# Nanobody edits at the surface of a DUF4160 protein

The target was a DUF4160 domain-containing protein from Desulfovibrionaceae.

Target sequence: MGTIKRFGKVRLAVFGGEHGRAHFHLAGPGFQCSLDLETLEMLASDAPPAVLRQVREWARANHDVIMAAWEEWNE

Starting nanobody, numbered sequentially rather than by an antibody scheme: QVQLQESGGGLVQAGGSLRLSCAASGSISSINVMGWYRQAPGKQRELVAAITSKGGTYYANSVKGRFTISRDNAANTVYLQMNSLKPEDTAVYYCNVKELPDYDNIDSYWGQGTQVTVSS

Predicted complex (target, then binder):
């Protein structure tokens, strides 16, 4: 699995060997969740709202990086 | 070292079309993504469209259905076909290439930018 970006103690990662819609993972103090790559909707679990705002802003500006990682590890 | 040369910008009336090109010279890792960012005066640079070496594409919502990205891997060249242009598309458009051999160490290269101006 590969970390794509860190936001302090929170990391955004893409895992290999996954199926279904393209998605990525967040892990931080006391939480783990996953977000859909295309829509940025929460797919599982929960995360602090401030973290979600920061991550979504970054992901919209850097969708190309996350997309390339998903393809490398899962396609 | 990757060098990028953009072309195809200019002045066009609303509803018109332009085709942007960006040729990359030098050695590029097989795991890469090419794309276009744009920046209008007083705004942040935004990702417009991207295409991976395996052909995956992304489009910003504001350009879906109007813009088409493509690439020629043999020529290391990325293209942006811009149709149905609106005054809101006025910006400097920057070619971008990212090499992803190591996701903790992404090399990013930028063109000098090409102006696109859409008059009403």
């Amino acid at each position: 699995m590969g970390t794509i970006k860190r936001f302090g103690k929170v990391r955004l990662a893409v895992f290999g060997g996954e199926h279904g819609r393209a998605h990525f993972h967040l892990a931080g103090p006391g939480f783990q969740c996953s977000l859909d790559l295309e829509t940025l909707e929460m797919l599982a679990s929960d995360a602090p709202p401030a973290v979600l705002r920061q991550v979504r802003e970054w992901a919209r500006a850097n969708h190309d990086v996350i997309m390339a990682a998903w393809e490398e590890w899962n396609e | 070292q990757v060098q990028l040369q953009e072309s195809g910008g200019g002045l066009v009336q609303a509803g018109g079309s332009l085709r942007l090109s960006c040729a990359a010279s030098g050695s590029i890792s097989s795991i890469n993504v090419m794309g276009w960012y744009r920046q209008a005066p007083g705004k942040q640079r935004e990702l417009v469209a991207a295409i991976t070496s395996k052909g995956g594409t992304y489009y910003a919502n504001s350009v879906k259905g109007r813009f088409t990205i493509s690439r020629d891997n043999a020529a290391n060249t990325v293209y942006l076909q811009m149709n149905s242009l609106k005054p809101e598309d006025t910006a400097v458009y920057y070619c971008n290439v990212k090499e992803l051999p190591d996701y903790d160490n992404i090399d990013s290269y930028w063109g000098q930018g090409t102006q696109v101006t859409v008059s009403s």

All complexes were modeled, and every binding outcome was a prediction drawn from them, not a measurement.

## The binder loops around target E71 and E72

The first mutant combined K54A in CDR2 with L100K in CDR3 and was, by the model's reckoning, a far weaker binder than the starting design, which remained the parent sequence. Binder K54 had rested against target E71, and binder L100 against target V65 and A68, but the mutant could not be placed reliably. A charge on that nonpolar patch may have been costly, although the effects of the two edits could not be separated.

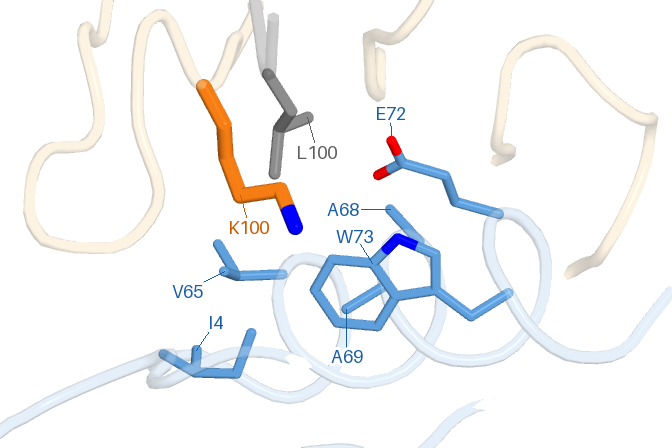
Binder edit L100K is shown near target V65, A68 and A69, with the old side chain gray, the new one orange and target residues blue. Throughout, dashed lines are the polar contacts of just the one model drawn; the text goes by what most predictions agree on, which may be fewer bonds.

The predicted verdict on K54R was essentially unchanged binding. Arginine kept the contact with target E71 and added a salt bridge to target E72. Exposed ion pairs often gain little over contact with water, which may explain why the edit earned no place in the parent sequence.

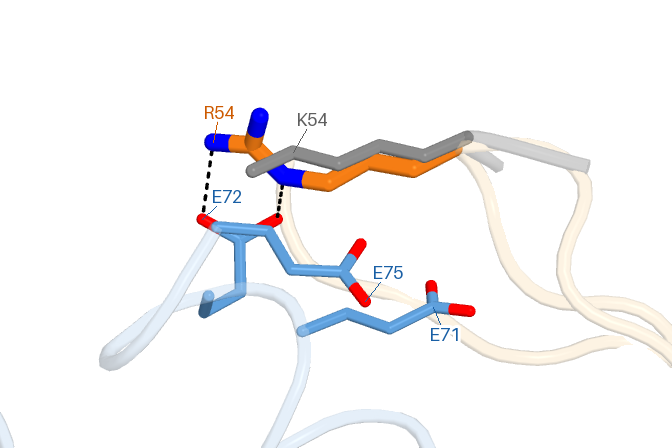
Binder edit K54R is shown with target E71, E72 and E75.

Judged against the parent sequence, I31A in CDR1 together with G56S in CDR2 conferred improved binding in the model. Binder residue 31 still touched target E72. Whereas glycine 56 had hydrogen-bonded to target E71 through its backbone, serine both bonded to E71 and lay against target M67. This added packing was a plausible source of the gain, but neither edit was tested alone. Both were carried forward.

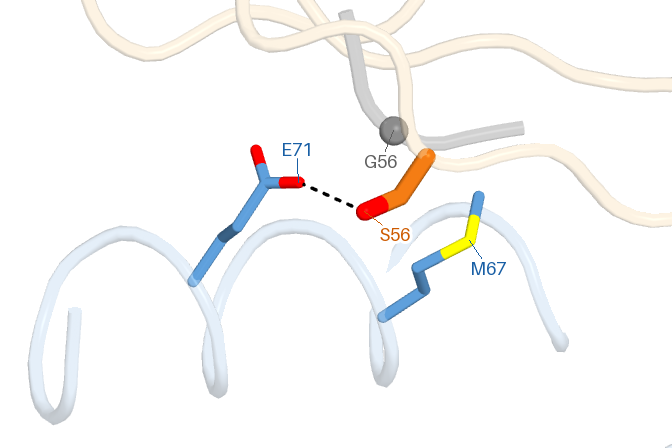
Binder edit G56S is shown with target M67 and E71.

For S53A in CDR2, computed binding held steady relative to the new parent sequence. Serine and alanine alike only grazed target E71, suggesting that the hydroxyl contributed little. Binder A31 lost its contact with target E72 at no evident cost, and the edit was not kept.

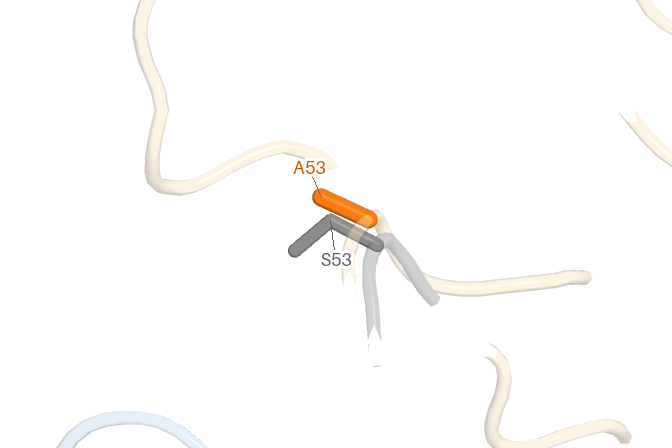
Binder edit S53A is shown with no target residue near enough to draw.

K54R, now made in the updated parent sequence, registered no appreciable predicted change. Arginine reproduced what lysine did in this background, leaning on target E71 and hydrogen-bonding to the backbone of target E75. Either long, basic side chain apparently suited this acidic region, and lysine was retained.

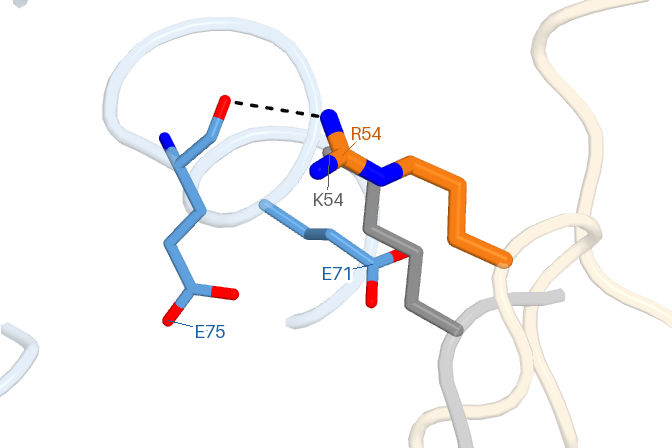
Binder edit K54R is shown with target E71 and E75.

## CDR2 along the target helix

The model rated the Y58L mutant a weaker binder than the parent sequence. Leucine still met target H63 and M67, as tyrosine had, but binder framework residue L47 lost its contacts with target A61, H63 and D64. The broad tyrosine ring may therefore have helped seat the neighboring framework, and it was retained.

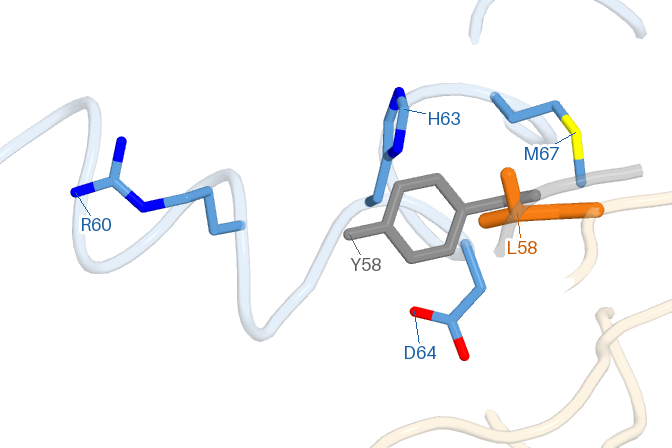
Binder edit Y58L is shown with target R60, H63, D64 and M67.

The computed verdict on A50V with Y58N was reduced binding. Binder residue 50 stayed against target D64, but asparagine 58 made no lasting contact in place of those with target H63 and M67. The nanobody shifted, gaining CDR3 contacts with target I4 and W58 while its framework Y37 lost hydrogen bonds to target A61 and D64. Either loss of the ring or extra bulk at position 50 could have caused this, and neither edit was kept.

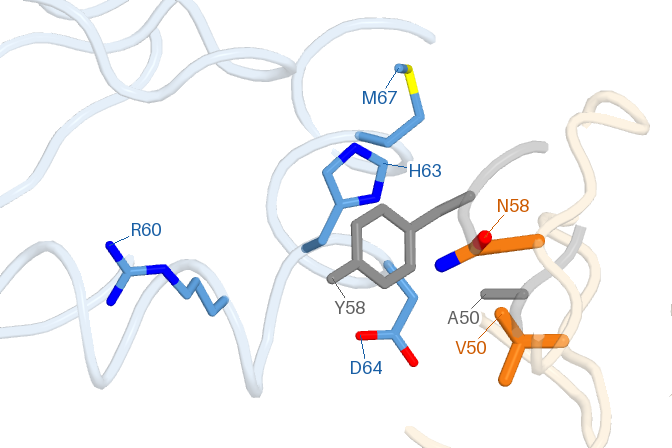
Binder edits Y58N and A50V are shown with target R60, H63, D64 and M67.

Compared with the parent sequence, T52E conferred diminished predicted binding and was discarded. Threonine had nestled among target M67, A68 and E71, hydrogen-bonding to the last, whereas the mutant had no dependable binding geometry. A longer, negatively charged side chain probably crowded the site and repelled target E71.

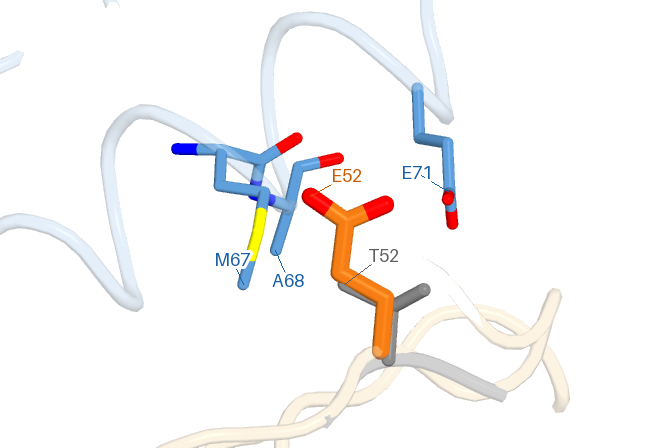
Binder edit T52E, laid onto the earlier design's pose, is shown with target M67, A68 and E71.

## The helical face from target H63 to E72

For L100W in CDR3, predicted binding was lower. Leucine had covered target A68 and A69 in the parent sequence; tryptophan covered V65 and A68 instead, and binder L47 parted from target A61. The large indole may have fitted poorly against this part of the helix, and leucine stayed.

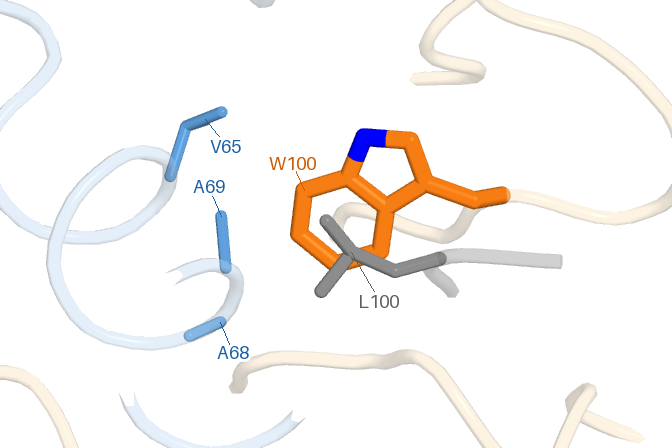
Binder edit L100W is shown with target V65, A68 and A69.

A31V in CDR1 amounted to no real change from the parent sequence in modeled binding. Valine touched target E72 just as alanine had. Binder L100 lost its contacts with target A68 and A69, while binder Y103 gained contacts with these residues and target I4. The rearrangements may have offset each other, and alanine was kept.

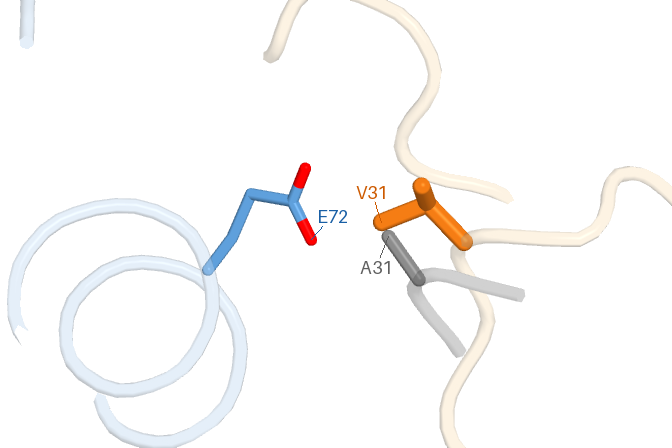
Binder edit A31V is shown with target E72.

By the model's estimate, the T52I mutant was a far weaker binder than the parent sequence. No trustworthy arrangement emerged to replace the threonine contacts with target M67, A68 and E71. Isoleucine shares threonine's branching but is larger and lacks the hydroxyl. Together with T52E, this suggested that the site needed a compact hydrogen-bond donor, and threonine remained.

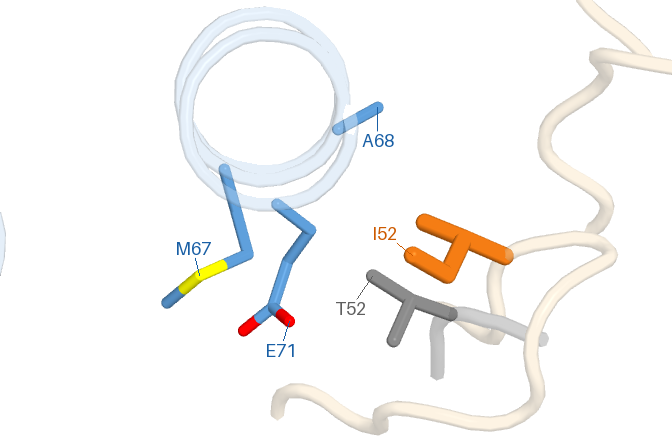
Binder edit T52I is shown with target M67, A68 and E71.

The model's verdict on Y58W was reduced binding. Tryptophan preserved the packing against target H63 and M67 and added a hydrogen bond to H63, but binder A31 lost touch with target E72, as did binder L100 with target A69. Accommodating the larger ring may have disturbed the distant loops, and the edit was dropped.

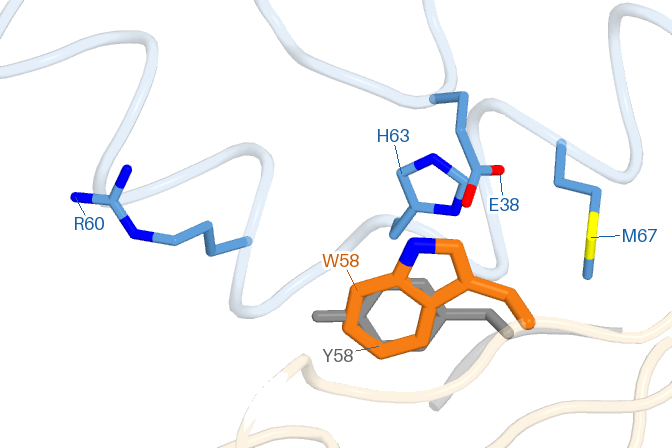
Binder edit Y58W is shown with target E38, R60, H63 and M67.

Set against the parent sequence, Y58V conferred weaker computed binding and was not adopted. Valine still reached target H63 and M67, but binder L47 came away from target A61 and D64. This echoed Y58L and supported the inference that aliphatic side chains here left the framework less well seated.

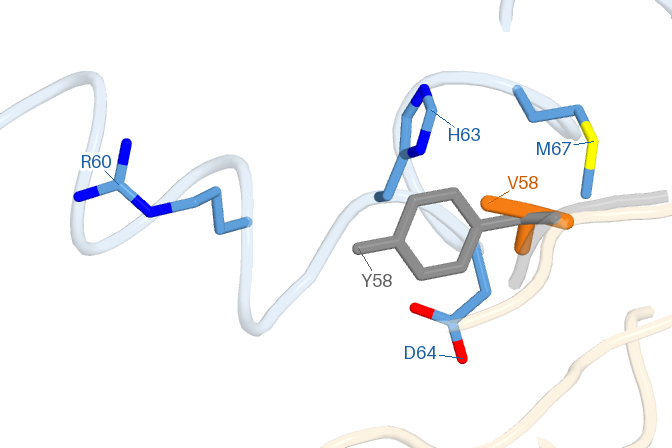
Binder edit Y58V is shown with target R60, H63, D64 and M67.

For Y58F combined with I106R in CDR3, expected binding was lower. Phenylalanine maintained the contacts with target H63 and M67. Arginine 106 gave up isoleucine's packing against target V65 and only brushed target I4. That lost nonpolar contact was a plausible cause, although a role for the tyrosine hydroxyl could not be excluded. Neither edit was carried forward.

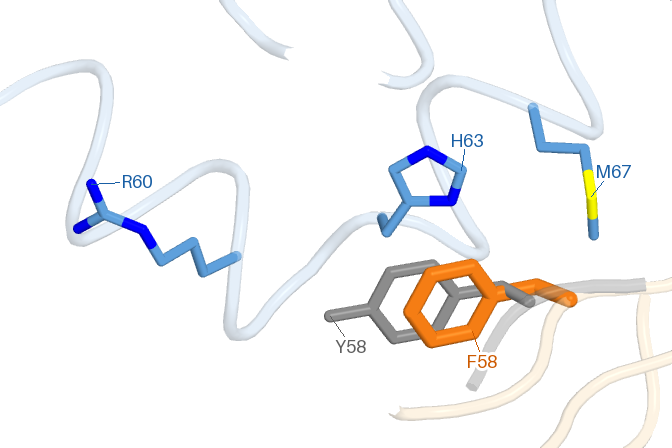
Binder edit Y58F is shown with target R60, H63 and M67.

## CDR3 between the target helix and strand

L100I represented no notable predicted change from the parent sequence. Isoleucine touched target A68 but not A69, and binder A31 separated from target E72. The position seemed to tolerate a nonpolar side chain of leucine's size, though leucine itself was retained.

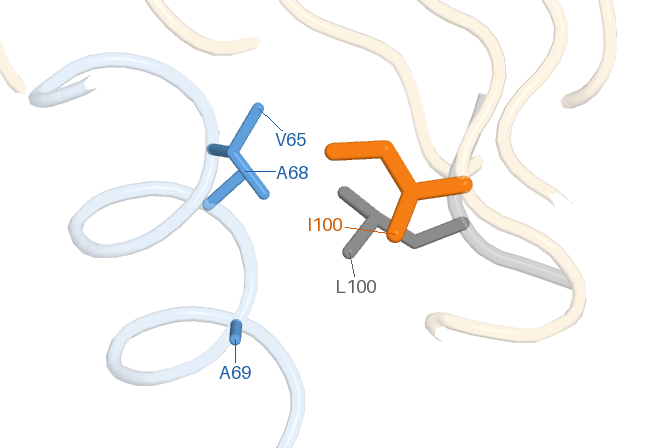
Binder edit L100I is shown with target V65, A68 and A69.

By the model's reckoning, the D104E mutant was a far stronger binder than the parent sequence. Aspartate had only skimmed target T3 and I4, whereas glutamate lay against T3 and formed a salt bridge with target R6. Its extra methylene probably let the carboxylate reach the strand more comfortably. Elsewhere, binder K64 paired with target E38 and binder Y103 gained packing against target I4 and V65, although some contacts lapsed, including the hydrogen bond from binder Y37 to target D64. D104E joined the parent sequence.

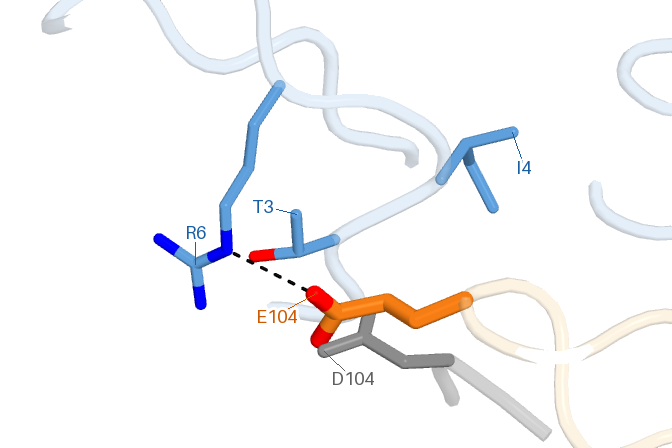
Binder edit D104E is shown with target T3, I4 and R6.

The predicted verdict on I106V was improved binding. Valine sat against target V65 as isoleucine had, so the local contact did not explain the gain. The smaller side chain may have let the loops settle differently: binder L100 gained contact with target V65, and binder K54 a salt bridge with target E72. Binder Y103 also reached E72, giving up target V65 and hydrogen bonds to the helix backbone. The edit was carried forward.

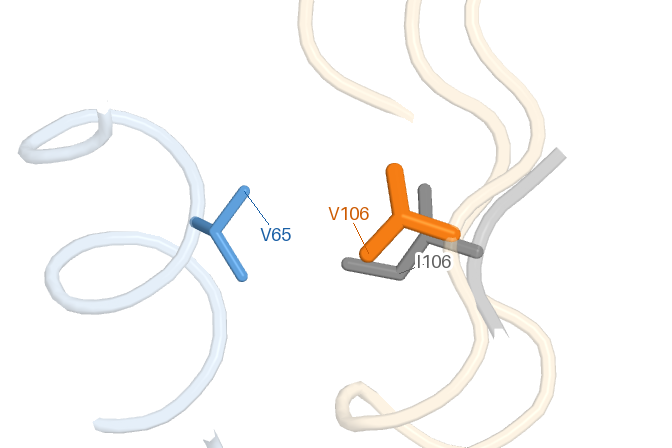
Binder edit I106V is shown with target V65.

## Polar positions in CDR2 and CDR3

Judged against this parent sequence, S56R conferred greatly diminished binding in the model. Arginine stayed against target M67 and formed salt bridges with target E38 and E75, but serine's hydrogen bond to target E71 disappeared. So did the bridges from binder K54 to target E72 and from binder K64 to target E38. The long side chain apparently displaced better interactions than it supplied, and serine was kept.

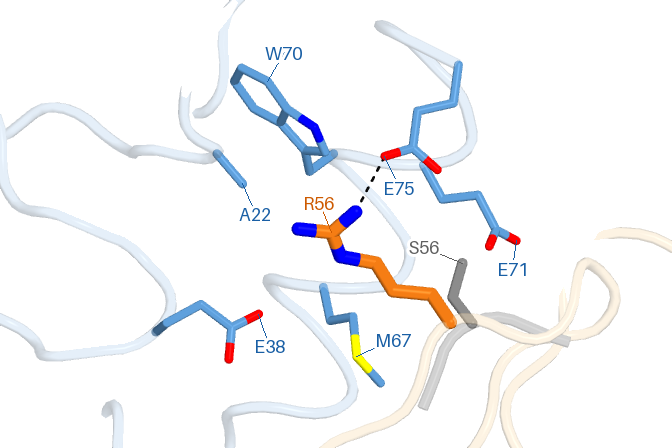
Binder edit S56R is shown with target residues including E38, M67, E71 and E75.

For E99D in CDR3, predicted binding was steady. Neither glutamate nor aspartate made a persistent contact with the target, which probably explained the indifference to chain length. The edit was not retained.

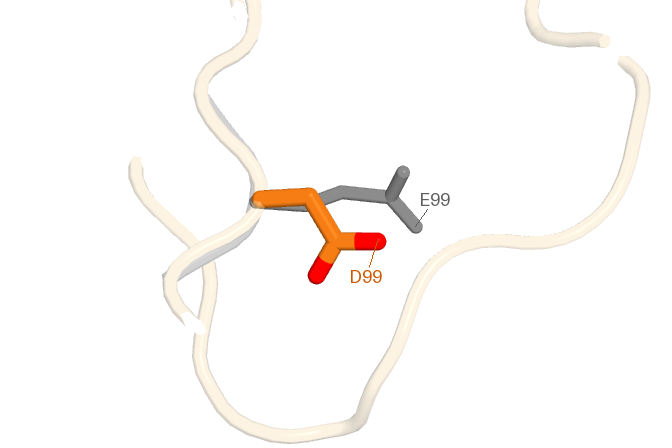
Binder edit E99D is shown with no target residue near enough to draw.

## The interface as a whole

The best design carried I31A, G56S, D104E and I106V. It was predicted to bind far better than the starting nanobody, and its interface was modeled with confidence.

Final sequence: QVQLQESGGGLVQAGGSLRLSCAASGSISSANVMGWYRQAPGKQRELVAAITSKGSTYYANSVKGRFTISRDNAANTVYLQMNSLKPEDTAVYYCNVKELPDYENVDSYWGQGTQVTVSS

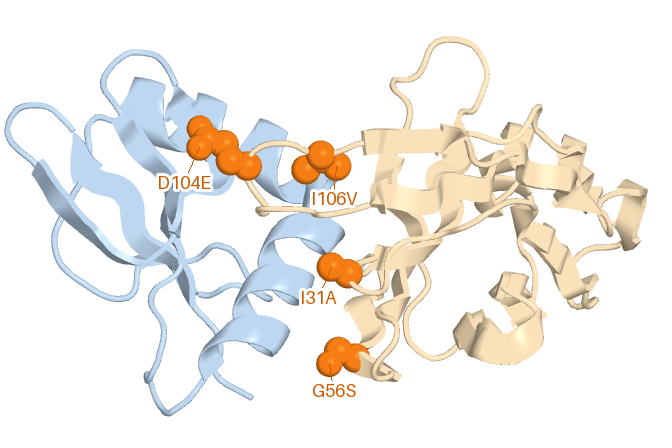
The final complex is shown with the target pale blue, the binder pale orange and the side chains that differ from the start as orange spheres.

The predictions favored a binder that fitted closely along the target helix from H63 to W73 while reaching the strand at T3, I4 and R6. The largest gain came from glutamate at binder position 104, opposite target R6. Around target M67 and E71, the favored binder residues were small and carried hydroxyls: threonine at 52 and serine at 56, the latter introduced only alongside I31A. Tyrosine was preferred at binder position 58, over target H63 and M67. Near target V65, modest nonpolar side chains served best, with valine at binder position 106 and leucine or isoleucine at 100.

Binder position 54 accepted lysine or arginine, and positions 31, 53 and 99 tolerated conservative edits. Binder V33, Y37, L47, K64, K98 and Y103 also contacted the target but were never varied. The predictions disfavored larger side chains at 52, arginine at 56, aliphatic residues or tryptophan at 58, and tryptophan at 100. Positive charges at 100 and 106 also fared poorly, though only in paired edits. An added salt bridge or hydrogen bond was not enough on its own to improve predicted binding.